Mutating a minibinder against an Acinetobacter Knr4/Smi1-like protein

The starting design is a helical minibinder of 91 residues that lies against a Knr4/Smi1-like domain-containing protein from Acinetobacter, mainly through its second helix. All structures and binding outcomes here are computed, with no affinity measurements behind them.

Target sequence: MNAITIISDYGEVNIDVIRDFENSKQVEFPKKYVDLISKYNGLSFIESWFNYINYDGEIDEASFSFLAYGNPIGSSSIESSQDFDIYSYNKIINFGTVGNGDYISFDYRSDLFSKDPQIVMLLHDKYVEDEDGNLKMKIIKIADNFNNFLDMLHS

Starting design: SRYQSPQSRRLQAVLEARGVEPAKARRVAETLAEAGRRDWLRLGGSLESFDAMMREIVALVAESPSVDDESLVALLREALARSNERRRRAQ

Predicted starting complex, target first:
Amino acid sequence: MNAITIISDYGEVNIDVIRDFENSKQVEFPKKYVDLISKYNGLSFIESWFNYINYDGEIDEASFSFLAYGNPIGSSSIESSQDFDIYSYNKIINFGTVGNGDYISFDYRSDLFSKDPQIVMLLHDKYVEDEDGNLKMKIIKIADNFNNFLDMLHS
Amino acid sequence: SRYQSPQSRRLQAVLEARGVEPAKARRVAETLAEAGRRDWLRLGGSLESFDAMMREIVALVAESPSVDDESLVALLREALARSNERRRRAQ
């Protein structure tokens, strides 16, 4: 990650809160993510944009925001942003959003025990039908791991 | 057609008028307006008072002698921080 120009945050979060959330999802988050978000809950910063290839195959840009622990006023909560009952994938854990309602997520589908899962975007308004007829959110790969995702961010 | 708040639109417009490249002006405006709104609401502000505060900041940027993008962005960020700090102290 290049230099971060911090705009605001909700302060520190007890690491046990993050660990409890990891345990509830039976995963381990990347070390850099835990170190960053535990110090700066709901971190907001200038260098929060990234470019990607969208579902239509076109170059697009999106604004990244961290989900915050503890339901703070003014921010989306990580605890309540795992609403995947009908349209979700059990092994994909949201940790951020983009401005249009899409999620940015750790993708554990290929390896539940990964400490450095790939980063994907879940599309809030595009779906695929699985073999059983259930609708699932479409997925776009964004980065090979969390550190590579942070390296994509610019102002 | 991506939603953009009125405060973000005004901020983008003033940055463009000051010579900031349109895509960059949009990115900066959206990021700072959303972060500013989040902080203002956290401090008990209303959307109406946020709009009034943002209009004052837009005027400040419009009249700035600064000519480079980084100085304009820093001015904007500092103005937002000062406005939120004044609200914090008023509580």
């Amino acid at each position: 990650m290049n230099a971060i120009t911090i705009i605001s945050d909700y302060g520190e979060v007890n690491i046990d809160v993050i660990r409890d959330f990891e345990n509830s999802k039976q995963v381990e988050f990347p070390k850099k993510y835990v170190d960053l978000i535990s110090k700066y809950n709901g971190l907001s910063f200038i260098e929060s944009w990234f470019n990607y290839i969208n579902y239509d195959g076109e170059i697009d840009e999106a604004s990244f925001s961290f989900l915050a622990y503890g339901n703070p006023i003014g921010s989306s909560s990580i605890e309540s942003s795992q609403d995947f009952d009908i349209y979700s994938y059990n092994k994909i854990i949201n940790f951020g959003t983009v401005g249009n309602g899409d999620y940015i997520s750790f993708d554990y589908r290929s390896d539940l025990f990964s400490k450095d899962p790939q980063i994907v975007m879940l599309l809030h308004d595009k779906y695929v039908e699985d073999e059983d007829g259930n609708l699932k959110m479409k997925i776009i790969k964004i980065a090979d791991n969390f550190n590579n995702f942070l390296d994509m961010l610019h102002s | 057609s991506r939603y953009q708040s009125p405060q973000s639109r005004r901020l983008q417009a003033v940055l463009e008028a000051r010579g900031v490249e349109p895509a960059k002006a949009r990115r900066v405006a959206e990021t700072l307006a959303e972060a500013g709104r989040r902080d203002w609401l956290r401090l008990g502000g209303s959307l109406e008072s946020f709009d009034a505060m943002m209009r004052e900041i837009v005027a400040l940027v419009a009249e700035s002698p600064s000519v480079d993008d980084e100085s304009l962005v820093a001015l904007l960020r500092e103005a937002l921080a000062r406005s939120n700090e004044r609200r914090r102290r008023a509580q």

At one end of the interface, binder Arg2, Arg27, Glu30 and Thr31 gather around Trp49, on a strand of the target. In the middle, binder Leu32 and Ala35 meet a nonpolar loop patch formed by target Ile7 and Ile46. Farther along, binder Arg38, Asp39 and Arg42 face the target loop from Ser8 to Tyr10, while Arg77 reaches target Thr5 and Ile46 from the fourth helix. Each step mutates the running best, initially this design, and is compared with it.

Step 1 is Ala35Leu, and the modelled interaction gets much weaker. The alanine rests against target Ile7, whereas the leucine variant cannot be placed on the target reliably. Leucine suits an isoleucine partner chemically, so the likely problem is a lack of room.

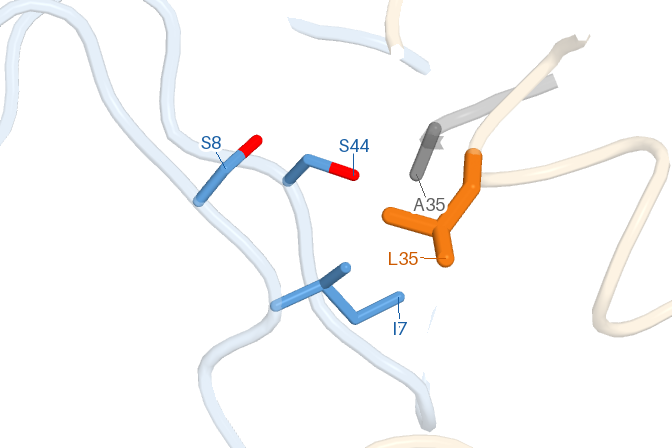
Ala35Leu laid onto the earlier pose near target Ile7, Ser8 and Ser44, with the old side chain gray, the new one orange and target residues blue. The close-ups each come from a single predicted structure, whose polar contacts are dashed; the discussion ignores those that don't recur across predictions.

Step 2, Thr31Ala, comes out far behind in the prediction. The threonine hydrogen-bonds to target Trp49, and with alanine no dependable binding arrangement emerges. Alanine lacks both the hydroxyl and some of the bulk, so either loss could be responsible.

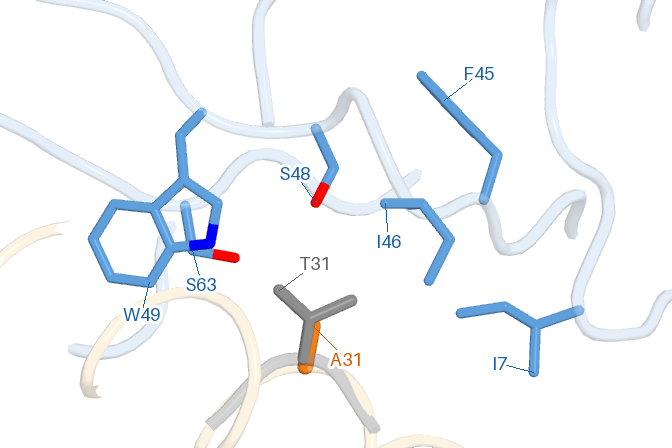
Thr31Ala laid onto the earlier pose near target Ile46, Trp49 and Ser63.

With Thr31Ile in step 3, predicted binding is much weaker and the binder's placement is uncertain. Isoleucine keeps threonine's branching and adds nonpolar surface, but cannot hydrogen-bond to target Trp49 through its side chain. Extra bulk does not appear to replace that polar contact.

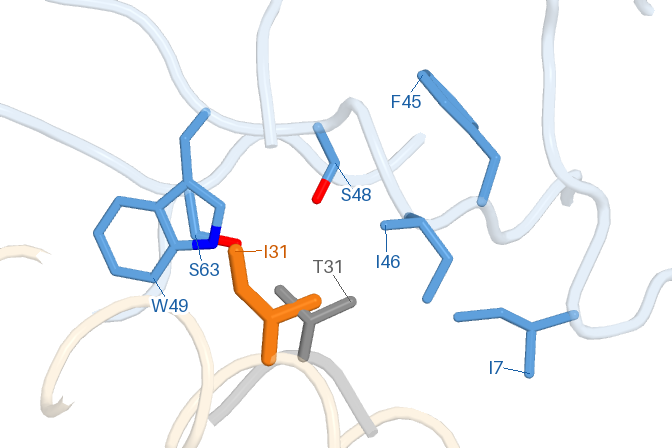
Thr31Ile laid onto the earlier pose near target Ile46, Trp49 and Ser63.

Step 4 makes Arg27Met, which greatly weakens the modelled interaction. The arginine forms a salt bridge with target Glu61, hydrogen-bonds to the backbone of target Ser155 and lies against target Trp49, His154 and Ser155. Its own backbone also bonds to Trp49. Methionine is long and flexible but lacks the charged tip, which may be why the variant has no well-defined position.

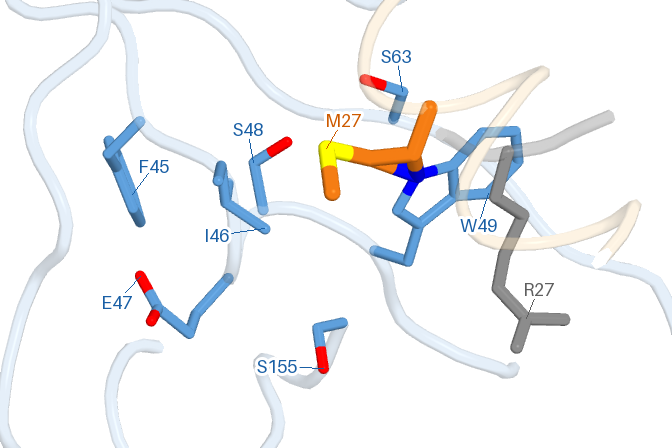
Arg27Met with target Ile46, Trp49 and Ser155.

Arg27Glu, in step 5, falls far behind in the prediction and yields no trustworthy complex. The mutation puts a negative charge where arginine paired with target Glu61, plausibly turning attraction into repulsion.

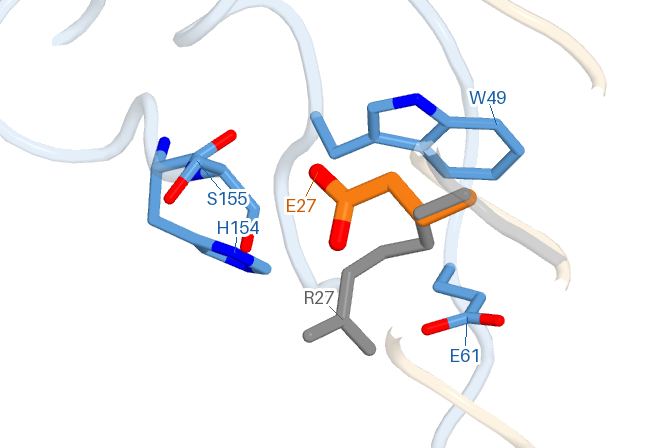
Arg27Glu laid onto the earlier pose near target Trp49, Glu61, His154 and Ser155.

In step 6, Arg27Tyr leaves the computed interaction much weaker, with the docking unresolved. A tyrosine ring could in principle lie against target Trp49, and its hydroxyl can donate a hydrogen bond, but it offers target Glu61 no opposite charge.

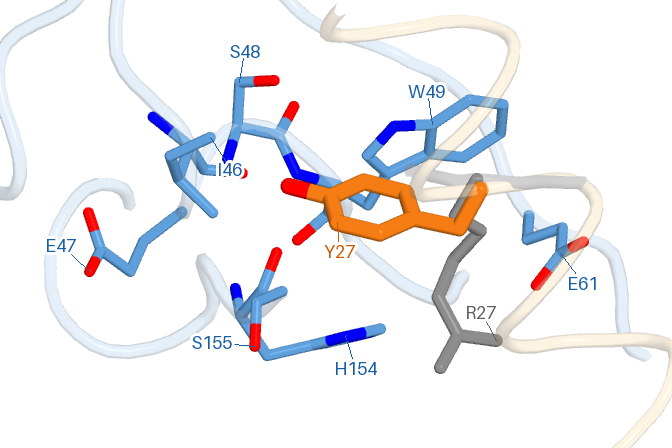
Arg27Tyr laid onto the earlier pose near target Trp49, Glu61, His154 and Ser155.

Step 7 is Arg27Pro, and predicted binding drops sharply. No reliable arrangement is found. Proline cannot reproduce arginine's reach to target Glu61 and Ser155, and it may also distort the binder's second helix.

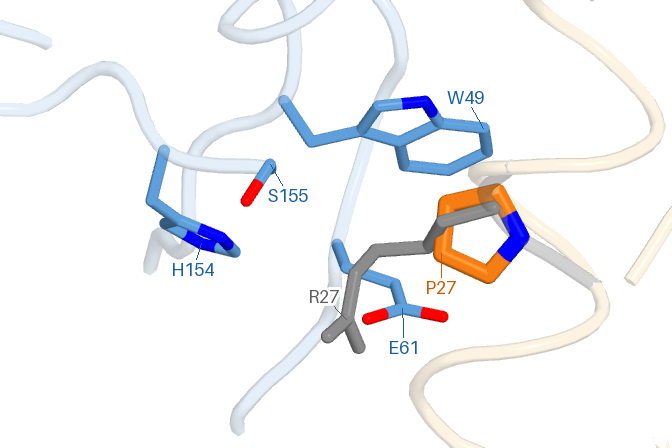
Arg27Pro laid onto the earlier pose near target Trp49, Glu61, His154 and Ser155.

Step 8, Arg27Leu, ends up far behind in the prediction, without a settled position on the target. Leucine is comfortable in helices, which suggests that preserving the helix is not enough once the polar links to target Glu61 and Ser155 are gone.

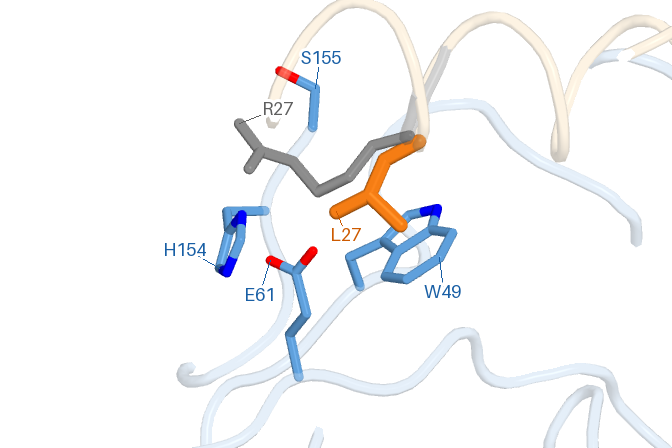
Arg27Leu laid onto the earlier pose near target Trp49, Glu61, His154 and Ser155.

For Arg27Trp in step 9, the modelled interaction is far weaker and the placement doubtful. Tryptophan offers a broad surface to target Trp49 and His154, but size apparently cannot stand in for arginine's charge and flexible reach.

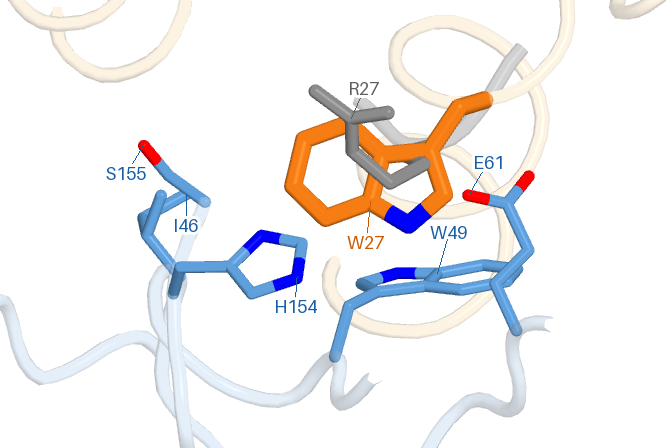
Arg27Trp laid onto the earlier pose near target Trp49, Glu61, His154 and Ser155.

Step 10 makes Thr31Val, which comes out well behind in the prediction, by a large margin and with no credible docking. Valine has nearly threonine's shape, with a methyl in place of the hydroxyl. Together with the alanine and isoleucine results, this points to the hydrogen bond with target Trp49 as what matters here. The starting design remains the running best.

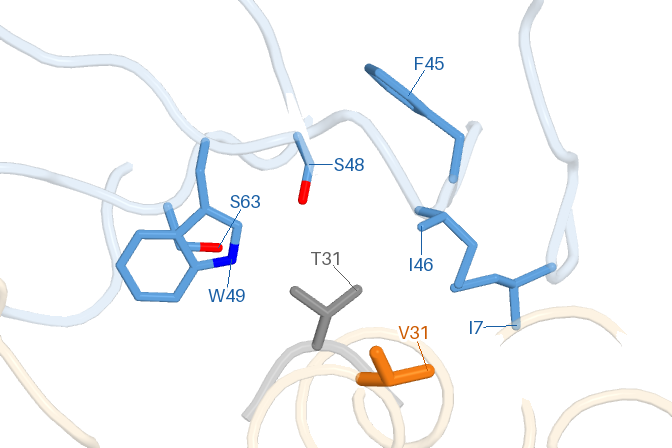
Thr31Val laid onto the earlier pose near target Ile46, Trp49 and Ser63.

With Asp39Phe in step 11, the modelled interaction gets much stronger, and the variant becomes the running best. The aspartate hydrogen-bonded to target Ser8, while the phenylalanine spreads over target Ser8, Asp9, Tyr10 and Ser44. Removing a negative charge near target Asp9 may help, as may the added nonpolar surface.

The binder also shifts. Its Asp69 now meets target Ile46, its Val73 meets target Ile7, and its Arg77 leaves target Thr5 and bonds to the backbone of target Ile6. Binder Arg38 loses its bond to target Ser8 and its contact with Tyr10. Some of the gain may therefore come from the new seating of the fourth helix.

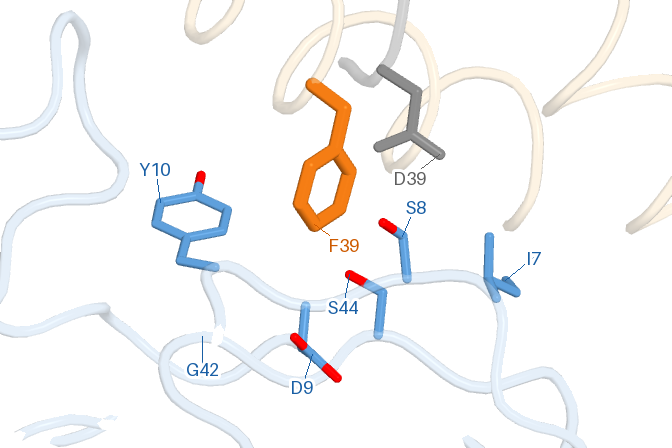
Asp39Phe with target Ser8, Asp9, Tyr10 and Ser44.

Step 12, Phe39Met, comes out ahead in the prediction and takes over as the running best. Methionine keeps only the contact with target Ser8, so the contacts do not explain the gain. The ring is evidently dispensable, and a flexible, uncharged side chain may simply fit this loop more easily.

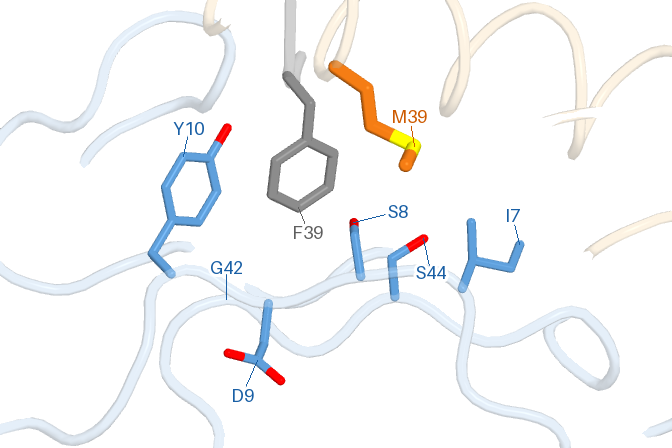
Phe39Met with target Ser8, Asp9, Tyr10 and Ser44.

In step 13, Asp69Phe makes predicted binding much weaker. The aspartate touches target Ile46 and hydrogen-bonds to target Ser155, but sits near the like charge of target Glu47. Phenylalanine removes that charge and touches both Ile46 and Ser155, without the hydrogen bond. Elsewhere, binder Val73 gains target Ile46 and binder Arg2 gains a salt bridge to target Asp60, but Arg2 leaves Trp49 and Arg27 no longer lies snugly against Glu61. The bulky ring may be unsettling that end of the interface. The mutation is dropped.

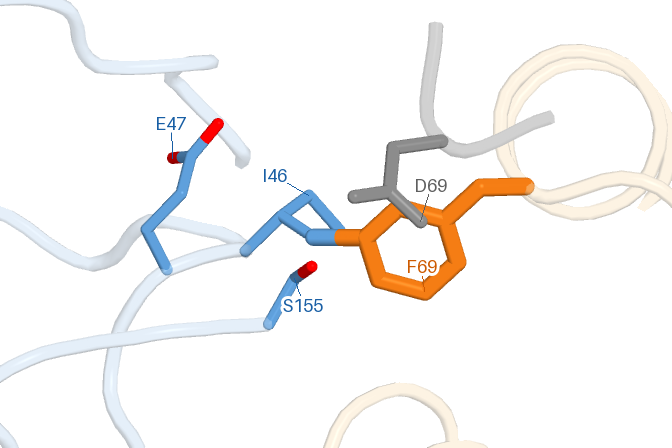
Asp69Phe with target Ile46, Glu47 and Ser155.

Step 14 is Arg27Ile, and it trails the running best by a wide margin in the prediction. Arginine's links to target Trp49, Glu61, His154 and Ser155 give way to a complex too uncertain to interpret. Even with Met39 in the binder, a nonpolar side chain seems unable to take over this role.

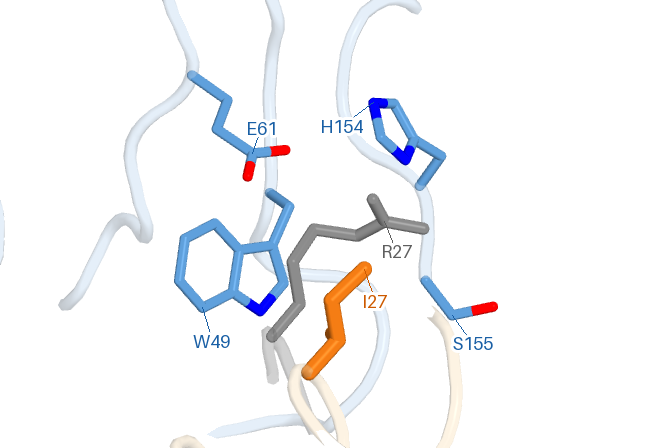
Arg27Ile with target Trp49, Glu61, His154 and Ser155.

Asp69Ala, in step 15, strengthens the modelled interaction and is carried forward. Alanine gives up the hydrogen bond to target Ser155, removes the charge near target Glu47 and touches target Thr5 and Ile46. Binder Leu32 and Val73 gain contact with Ile46 as Thr31 loses it, and binder Arg27 settles against Ser155. Phenylalanine removed the same charge and bond, so alanine's small size probably lets the binder benefit from the lost repulsion.

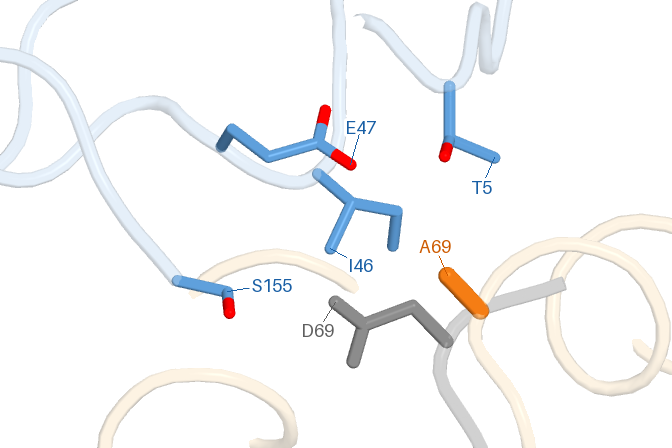
Asp69Ala with target Thr5, Ile46, Glu47 and Ser155.

The overall best design is Asp39Met + Asp69Ala. It comes out far ahead of the start in the prediction, and its interface is modelled with confidence.

Final design: SRYQSPQSRRLQAVLEARGVEPAKARRVAETLAEAGRRMWLRLGGSLESFDAMMREIVALVAESPSVDAESLVALLREALARSNERRRRAQ

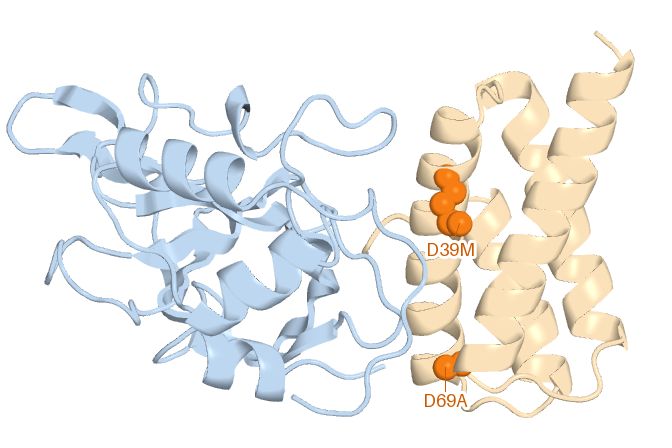
The whole final complex, with the target pale blue, the binder pale orange and the side chains that differ from the start as orange spheres.

The predictions favor a binder with specific polar contacts around target Trp49. Binder position 27 calls for arginine, which spans target Trp49, Glu61 and the His154–Ser155 end of the chain, and position 31 calls for threonine, whose hydroxyl can bond to Trp49. Every replacement tried at either position is predicted to be much weaker.

Over the target's Ile7 and Ile46 patch, the predictions favor close nonpolar contact, with small alanines at binder positions 35 and 69 alongside Leu32 and Val73, which were not varied. At position 39, facing target Ser8, they favor an uncharged, hydrophobic side chain, methionine more than phenylalanine. They argue against extra bulk at 35 and 69, and against aspartate at 39 and 69, near the target's acidic Asp9 and Glu47.